Nanobody variants against a ribbon-helix-helix domain-containing protein

Target, from Pseudomonadota: MCKLFIDADPALWQSATHSLRIDGMVTSVRLENYFWQILEEIAQRDGMNTAQMITRLYHESIAAGHDLGNFTSFLRVCALRYQALQLSGDIPTSLEVPIGSLDGEHLVCRQVPSRAKQVH

Starting nanobody: EVQLVESGGGVVQPGGSLRLSCAASGFDDDDYNMYWYRQAAGIERELIASIGVYGYTRYVDSVKGRFTISRDNSENTMYLQMNSLRAEDTGLYYCAAADDSDTNIDDPLEFYWGQGTLVTVSS

Computed backbone of the complex, before any changes:
């Protein structure tokens, strides 16, 4: 197996639990530190802490009619999808560009592959 | 109640190293993000590095590769290891912290600030 995986910091796959009060209810989220760090990056781009971002995603999931019985798995997918969208170029890798400023309707609605724009 | 106290500033020659510390007290738990800001004369205070509750670190390009942020939660202390210092690094260095446990999305993040520690890089 490649050294890229084996020599990674073991702390990355240690789990941490964050207890959140959402709408007056205590919700506990347990994720590996690697996913927590990605969620921290996403939140920081939009001027939020991780608790605020998770609360927003929780409410948006309810509004979309998602089953919340697997919310931790949903957050893990959000972290991975964020990185995939950075790789495809749909999310700029510059941390100065807020996620909330992006045209989600164009990126999500059609699932059309992004193309790099030509610069004149 | 919440207090951040920086230390480790001083005078150093170009190419030298310095280690800043920020001791935090008055927080109820370890759920706060920590930041280093720098203010040079005539310039607005700028973020230079940050470290999150879960270890996400961020650096501005001008210090990347030269500065390393770290934290020791058992001592409630954050550090900034500054290597290969340049004259442009001269300024007042501030520690800042923001609570990571507030779920009210309508409230702006509340930052706590230290008093600053002076770093002078001179030949």
């Amino acid at each position: 197996m490649c050294k890229l995986f084996i020599d990674a910091d073991p702390a990355l796959w240690q789990s941490a639990t964050h207890s959140l009060r959402i709408d007056g209810m205590v919700t506990s989220v347990r994720l590996e530190n690697y996913f927590w760090q990605i969620l921290e990056e996403i939140a920081q781009r939009d001027g939020m802490n991780t608790a605020q971002m998770i609360t927003r995603l929780y409410h948006e999931s309810i509004a979309a009619g998602h089953d919340l019985g697997n919310f931790t798995s949903f957050l893990r997918v959000c972290a991975l999808r964020y990185q995939a969208l950075q790789l495809s170029g749909d999310i700029p890798t510059s941390l100065e560009v807020p996620i909330g400023s992006l045209d989600g309707e164009h990126l999500v609605c059609r699932q059309v592959p992004s193309r790099a724009k030509q610069v004149h | 109640e919440v207090q951040l106290v920086e230390s480790g500033g001083g005078v150093v020659q170009p190419g030298g190293s310095l280690r800043l510390s920020c001791a935090a007290s008055g927080f109820d738990d370890d759920d706060y993000n920590m930041y280093w800001y720098r203010q040079a004369a005539g310039i607005e205070r700028e973020l230079i590095a940050s470290i999150g509750v879960y270890g996400y670190t961020r650096y501005v390009d001008s210090v990347k590769g030269r500065f390393t942020i770290s934290r020791d939660n058992s001592e409630n202390t954050m550090y900034l290891q500054m290597n290969s210092l340049r004259a442009e690094d001269t300024g007042l260095y501030y520690c800042a912290a923001a609570d990571d446990s507030d779920t009210n999305i309508d409230d702006p993040l509340e930052f706590y600030w230290g008093q600053g520690t002076l770093v002078t890089v001179s030949s």

The site on the target spans strand residues Ala16, His18 and Leu20, a helical stretch from Trp36 to Gln44, a loop holding Met48 and Asn49, and the helix that follows from Thr50. Leu95 and Glu96 join it from another loop. Numbering runs sequentially along each chain, with no antibody scheme. Every structure and outcome here comes from computation, and none from experiment. Each round edits the template, the best design so far.

Round 1. L109Y, in CDR3, is predicted to weaken binding. Neither the starting nanobody nor this variant can be placed reliably on the target, so no contact explains why the larger aromatic side chain fares worse. Leu109 stays.

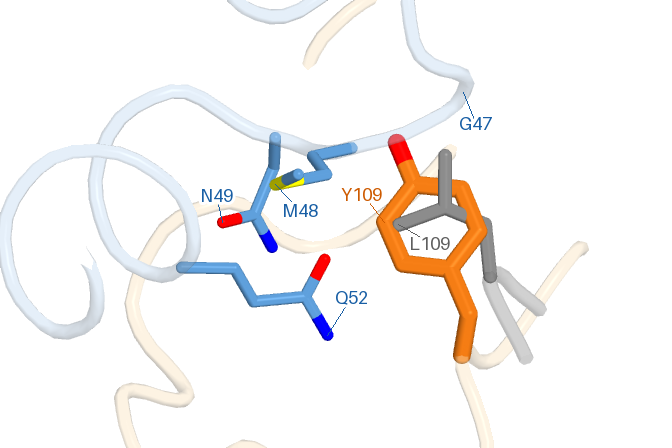
L109Y, with the old side chain in gray, the new one in orange, and target Gly47, Met48, Asn49 and Gln52 in blue. Here and below, any dashes link polar atoms that lie close in one sampled model; the text follows the consensus of the predictions, so the two can differ.

Round 2. Applied to the template, G55F and Y56Q in CDR2 with D102S in CDR3 disfavor predicted binding. The placement remains uncertain, and the three effects cannot be separated. None is kept.

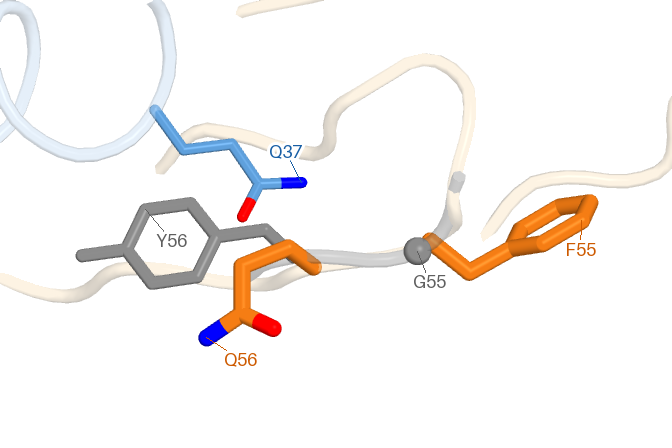
Y56Q and G55F near target Gln37, with the old binder laid onto the new pose.

Round 3. With D102N introduced, the computed affinity holds about steady. This variant does settle into a pose, in which the backbone of Asn102 hydrogen-bonds to target Asn49. Removing the charge brings no clear advantage, so the template is unchanged.

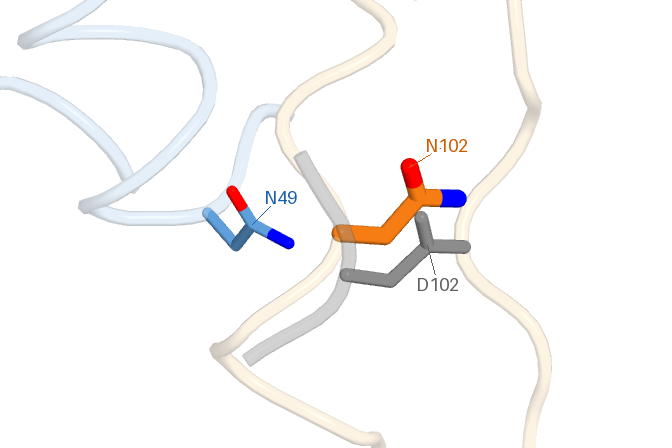
D102N beside target Asn49.

Round 4. For G55N, S101D and D102T together, the model expects binding to fall. The edits replace a flexible CDR2 glycine and move a negative charge one place along CDR3, but without a dependable pose the cause is unknown. All are dropped.

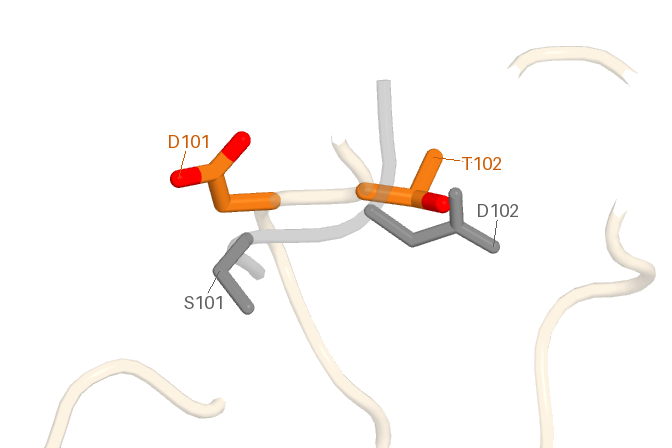
D102T and S101D, with the old binder laid onto the new pose and no target residue close enough to draw.

Round 5. Note on S101N: predicted binding goes up. The serine version has no settled placement, whereas this one docks with Asn101 of CDR3 just grazing target His18, Asn49 and Ala51. A longer, neutral amide may suit this largely polar patch, although such light contact explains little. S101N enters the template.

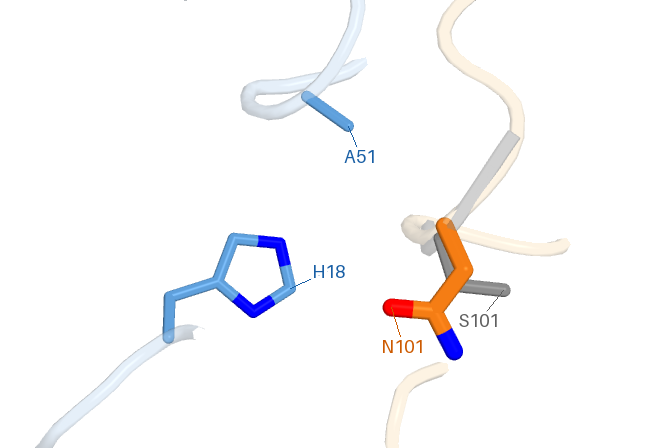
S101N beside target His18 and Ala51.

Round 6. What D99N, D100S and L109H do to predicted binding is weaken it sharply. In the template's CDR3, the Asp99 backbone hydrogen-bonds to target Asn49. Asp100 rests against that same residue and bonds to target His18 and Thr50, while Leu109 lies against target Met48 and Asn49. The variant no longer docks reliably. Losing the carboxylate at 100 or the hydrophobic contact at 109 could be responsible, but neither is isolated. The template stands.

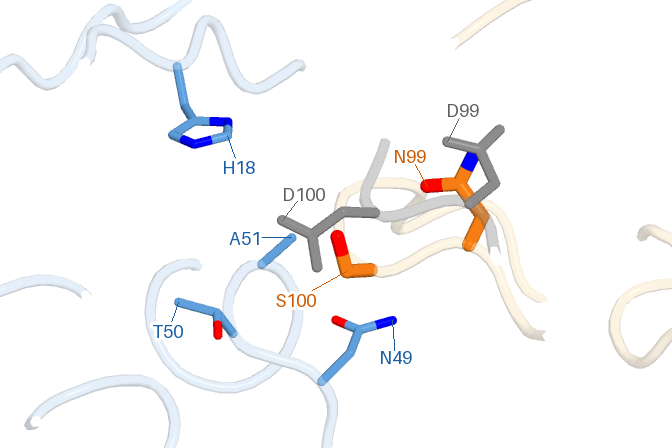
D100S and D99N with target His18, Asn49, Thr50 and Ala51.

Round 7. Y54R, in CDR2, is predicted to weaken binding greatly. Tyr54 sets its ring against target Ala16, Trp36 and Glu40, hydrogen-bonds to His18, and uses its backbone to bond to Gln37 and Glu40. With arginine the pose becomes uncertain. Despite the nearby acid, this spot appears to want a broad ring with a polar tip more than a flexible cation. Tyr54 stays.

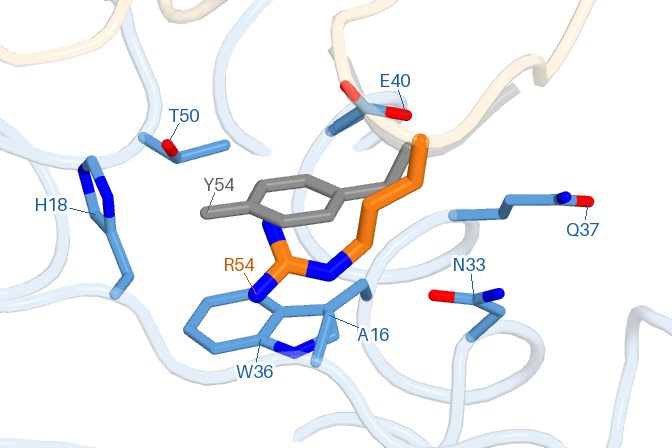
Y54R laid onto the earlier design's pose, among target residues including Ala16, His18, Trp36 and Glu40.

Round 8. Applied to the template, D102Q favors binding in the model. Old and new residues make the same backbone hydrogen bond to target Asn49, so the contacts do not explain the gain. Charge removal alone is a doubtful reason, since asparagine is neutral in effect in round 3, albeit on a different template. Gln102 is carried forward.

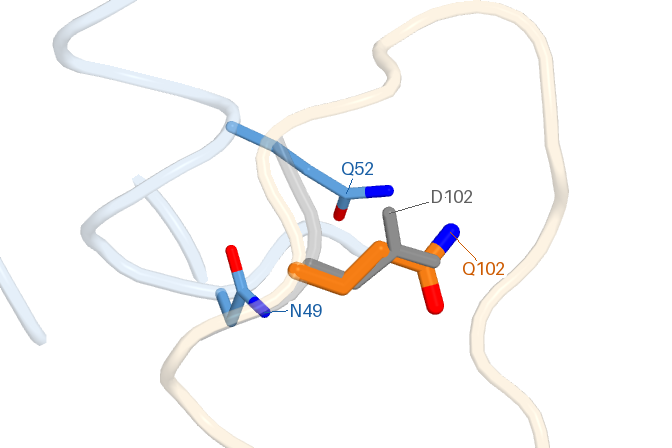
D102Q with target Asn49 and Gln52.

Round 9. With D100Y introduced, the predicted affinity falls steeply. Asp100 hydrogen-bonds to both the side chain and the backbone of target Thr50, and the tyrosine variant cannot be placed with confidence. A short carboxylate probably fits those partners in a way that a bulky ring cannot, which is also consistent with round 6. Asp100 stays.

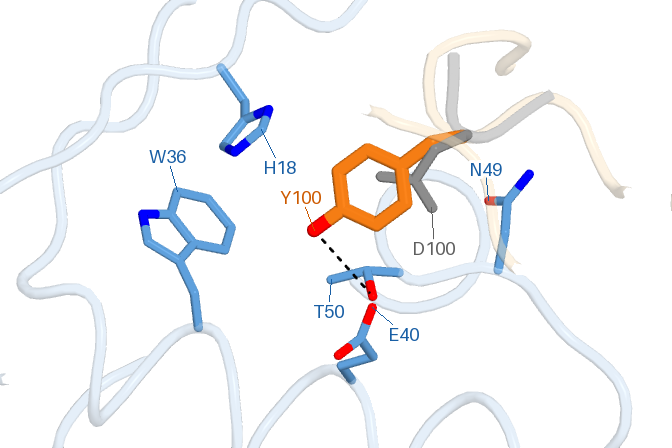
D100Y among target His18, Trp36, Glu40, Asn49 and Thr50.

Round 10. For N33I, Y56F and Q102D together, the model expects binding to rise. In CDR1, Asn33 only brushes target Glu40 and Asn49, while Ile33 sits against Asn49. In CDR2, Phe56 gives up the tyrosine's hydrogen bond to target Glu41 but keeps contact with Gln37, Glu40 and Glu41, and extends it to Gln44 and Leu95. Position 102 returns to aspartate with its backbone bond intact.

Elsewhere, the Gly55 backbone gains a bond to target Glu40, and Arg58 trades a salt bridge with target Glu96 for a bond to the backbone of target Gln44. Asp107 loses its backbone bond to target Gln52, and Asp100 comes close to the like charge of target Glu40. Better nonpolar packing may outweigh these costs, though no single edit can take the credit. All three enter the template.

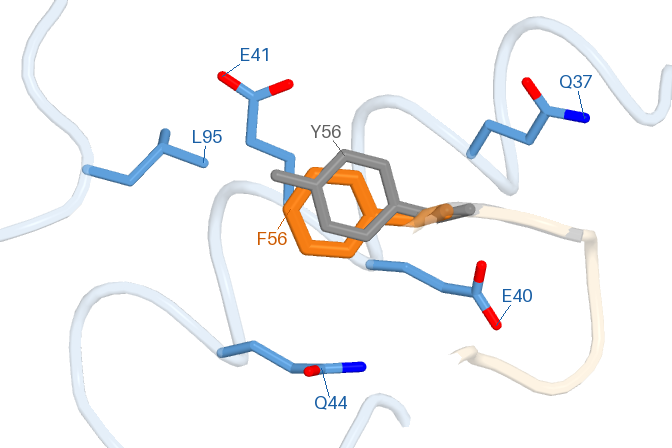
Y56F with target Gln37, Glu40, Glu41, Gln44 and Leu95.

Round 11. Note on N104Y: modelled binding goes down. Both residues bond to target Gln52 through the CDR3 backbone, and the ring adds no contact. Neighbouring Thr103 loses its contact with target Leu20, suggesting that the extra bulk shifts the loop. Asn104 stays.

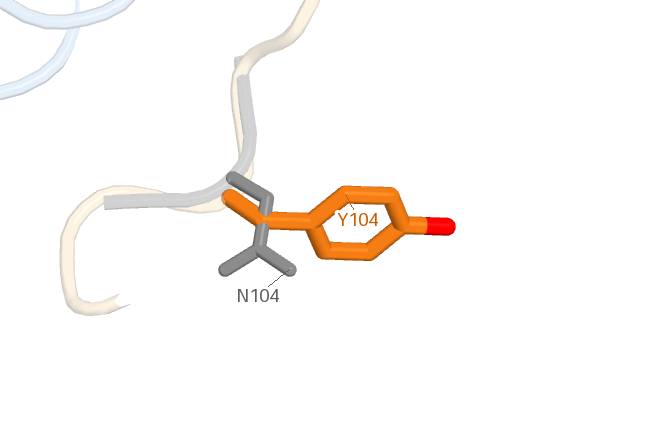
N104Y, with no target residue near enough to draw.

Round 12. What Y54H, D100F and I105N do to computed binding is weaken it severely. They shrink the ring that meets target Ala16 and Trp36, remove the carboxylate that bonds to target Thr50, and put a polar amide where Ile105 leans on target Gln52 and Thr55. No reliable pose remains. Rounds 7 and 9 make the first two edits plausible causes, while the share of I105N is unknown. The template stands.

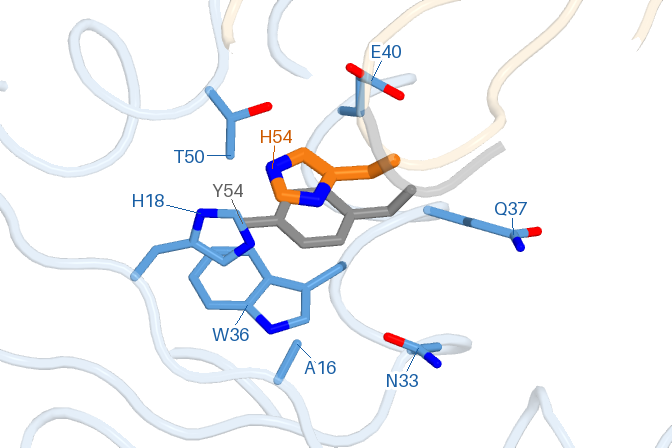
Y54H among target residues including Ala16, His18, Trp36 and Glu40.

Round 13. D29F, in CDR1, is predicted to improve binding. Neither residue makes lasting contact with the target, so the interface offers no direct explanation. An effect on loop shape or overall charge is possible. Phe29 joins the template.

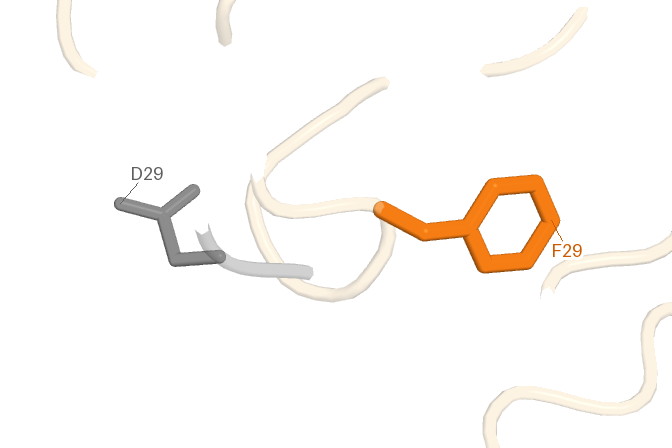
D29F, with the old binder laid onto the new pose and no target residue within drawing range.

Round 14. Applied to the template, D99I disfavors predicted binding. Its backbone bond to target Asn49 survives, and the backbones of Asp100 and Asp107 gain bonds to target Asn49 and Gln52, respectively. However, Arg58 loses its bond to the backbone of target Gln44, Asn101 its bond to target His18, and Thr103 its contact with target Leu20. The branched hydrophobic residue may reshape CDR3 at the expense of more useful contacts. Asp99 stays.

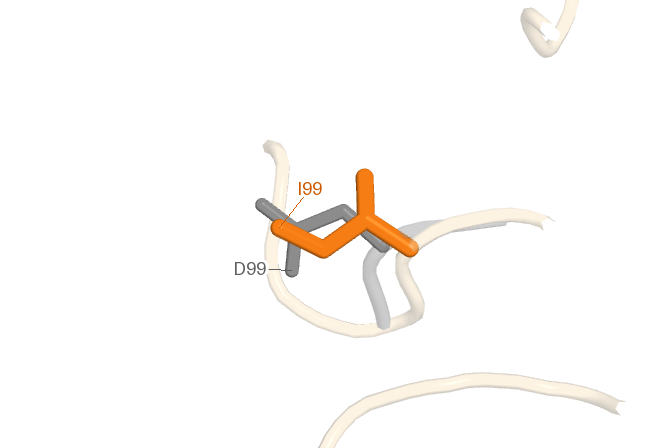
D99I, with no target residue close enough to show.

Round 15. With R58N, D99H and N101L introduced, the expected affinity falls sharply. Asn58 still touches target Leu95 but lacks the arginine's bonds to the backbone of target Gln44 and Leu95. His99 keeps the backbone bond to target Asn49. Leu101 exchanges a hydrogen bond to target His18 for packing against His18, Thr50 and Ala51.

Other contacts move too. Ile33 shifts from target Asn49 to Gln44, Tyr35 replaces binder Ser50 in bonding to that glutamine, and Tyr54 gains packing against target Gln37 while leaving Ala16. The new contacts seem not to repay the lost ones, though the edits cannot be judged separately. None is kept.

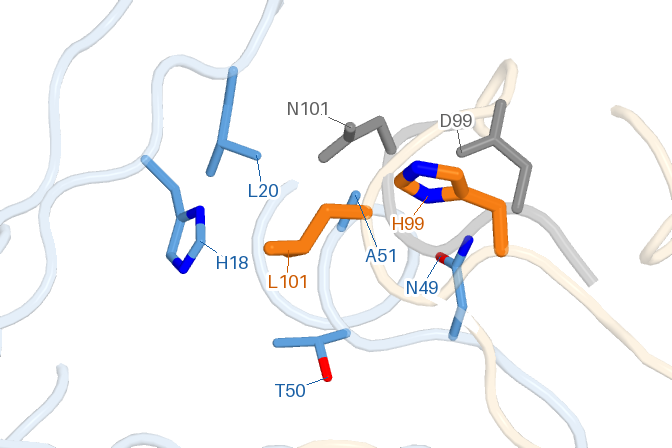
N101L and D99H with target His18, Leu20, Asn49, Thr50 and Ala51.

The best design overall is the template from round 13, which differs from the start by D29F, N33I, Y56F and S101N. It ranks far above the start in predicted binding, and its modelled interface is moderately confident.

Final nanobody: EVQLVESGGGVVQPGGSLRLSCAASGFDFDDYIMYWYRQAAGIERELIASIGVYGFTRYVDSVKGRFTISRDNSENTMYLQMNSLRAEDTGLYYCAAADDNDTNIDDPLEFYWGQGTLVTVSS

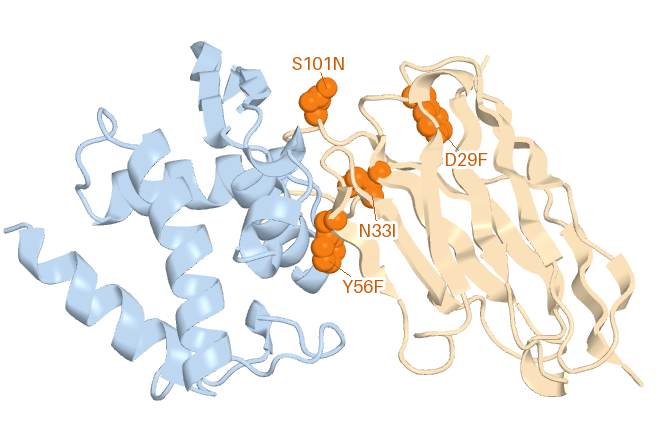
The final complex, with the target in pale blue, the binder in pale orange, and side chains that differ from the start as orange spheres.

Against this target, the predictions favor an interface carried by CDR2 and CDR3. The clearest preferences are tyrosine at 54, against target Ala16, His18, Trp36 and Glu40, and a short carboxylate at 100, bonded to target Thr50. Single edits also support asparagine at 101 beside target His18, aspartate at 99 and asparagine at 104, where the backbone meets target Asn49 and Gln52, and leucine over tyrosine at 109. Phenylalanine at 29 is favored for reasons the contacts leave open, and 102 accepts aspartate, asparagine or glutamine.

With less certainty, because they are tested only in groups, the predictions favor nonpolar side chains at 33, 56 and 105, and an arginine at 58 long enough to reach the target backbone. They argue against arginine at 54, aromatic bulk at 100 or 104, and isoleucine at 99, where keeping the local backbone bond is not enough to preserve the surrounding contacts.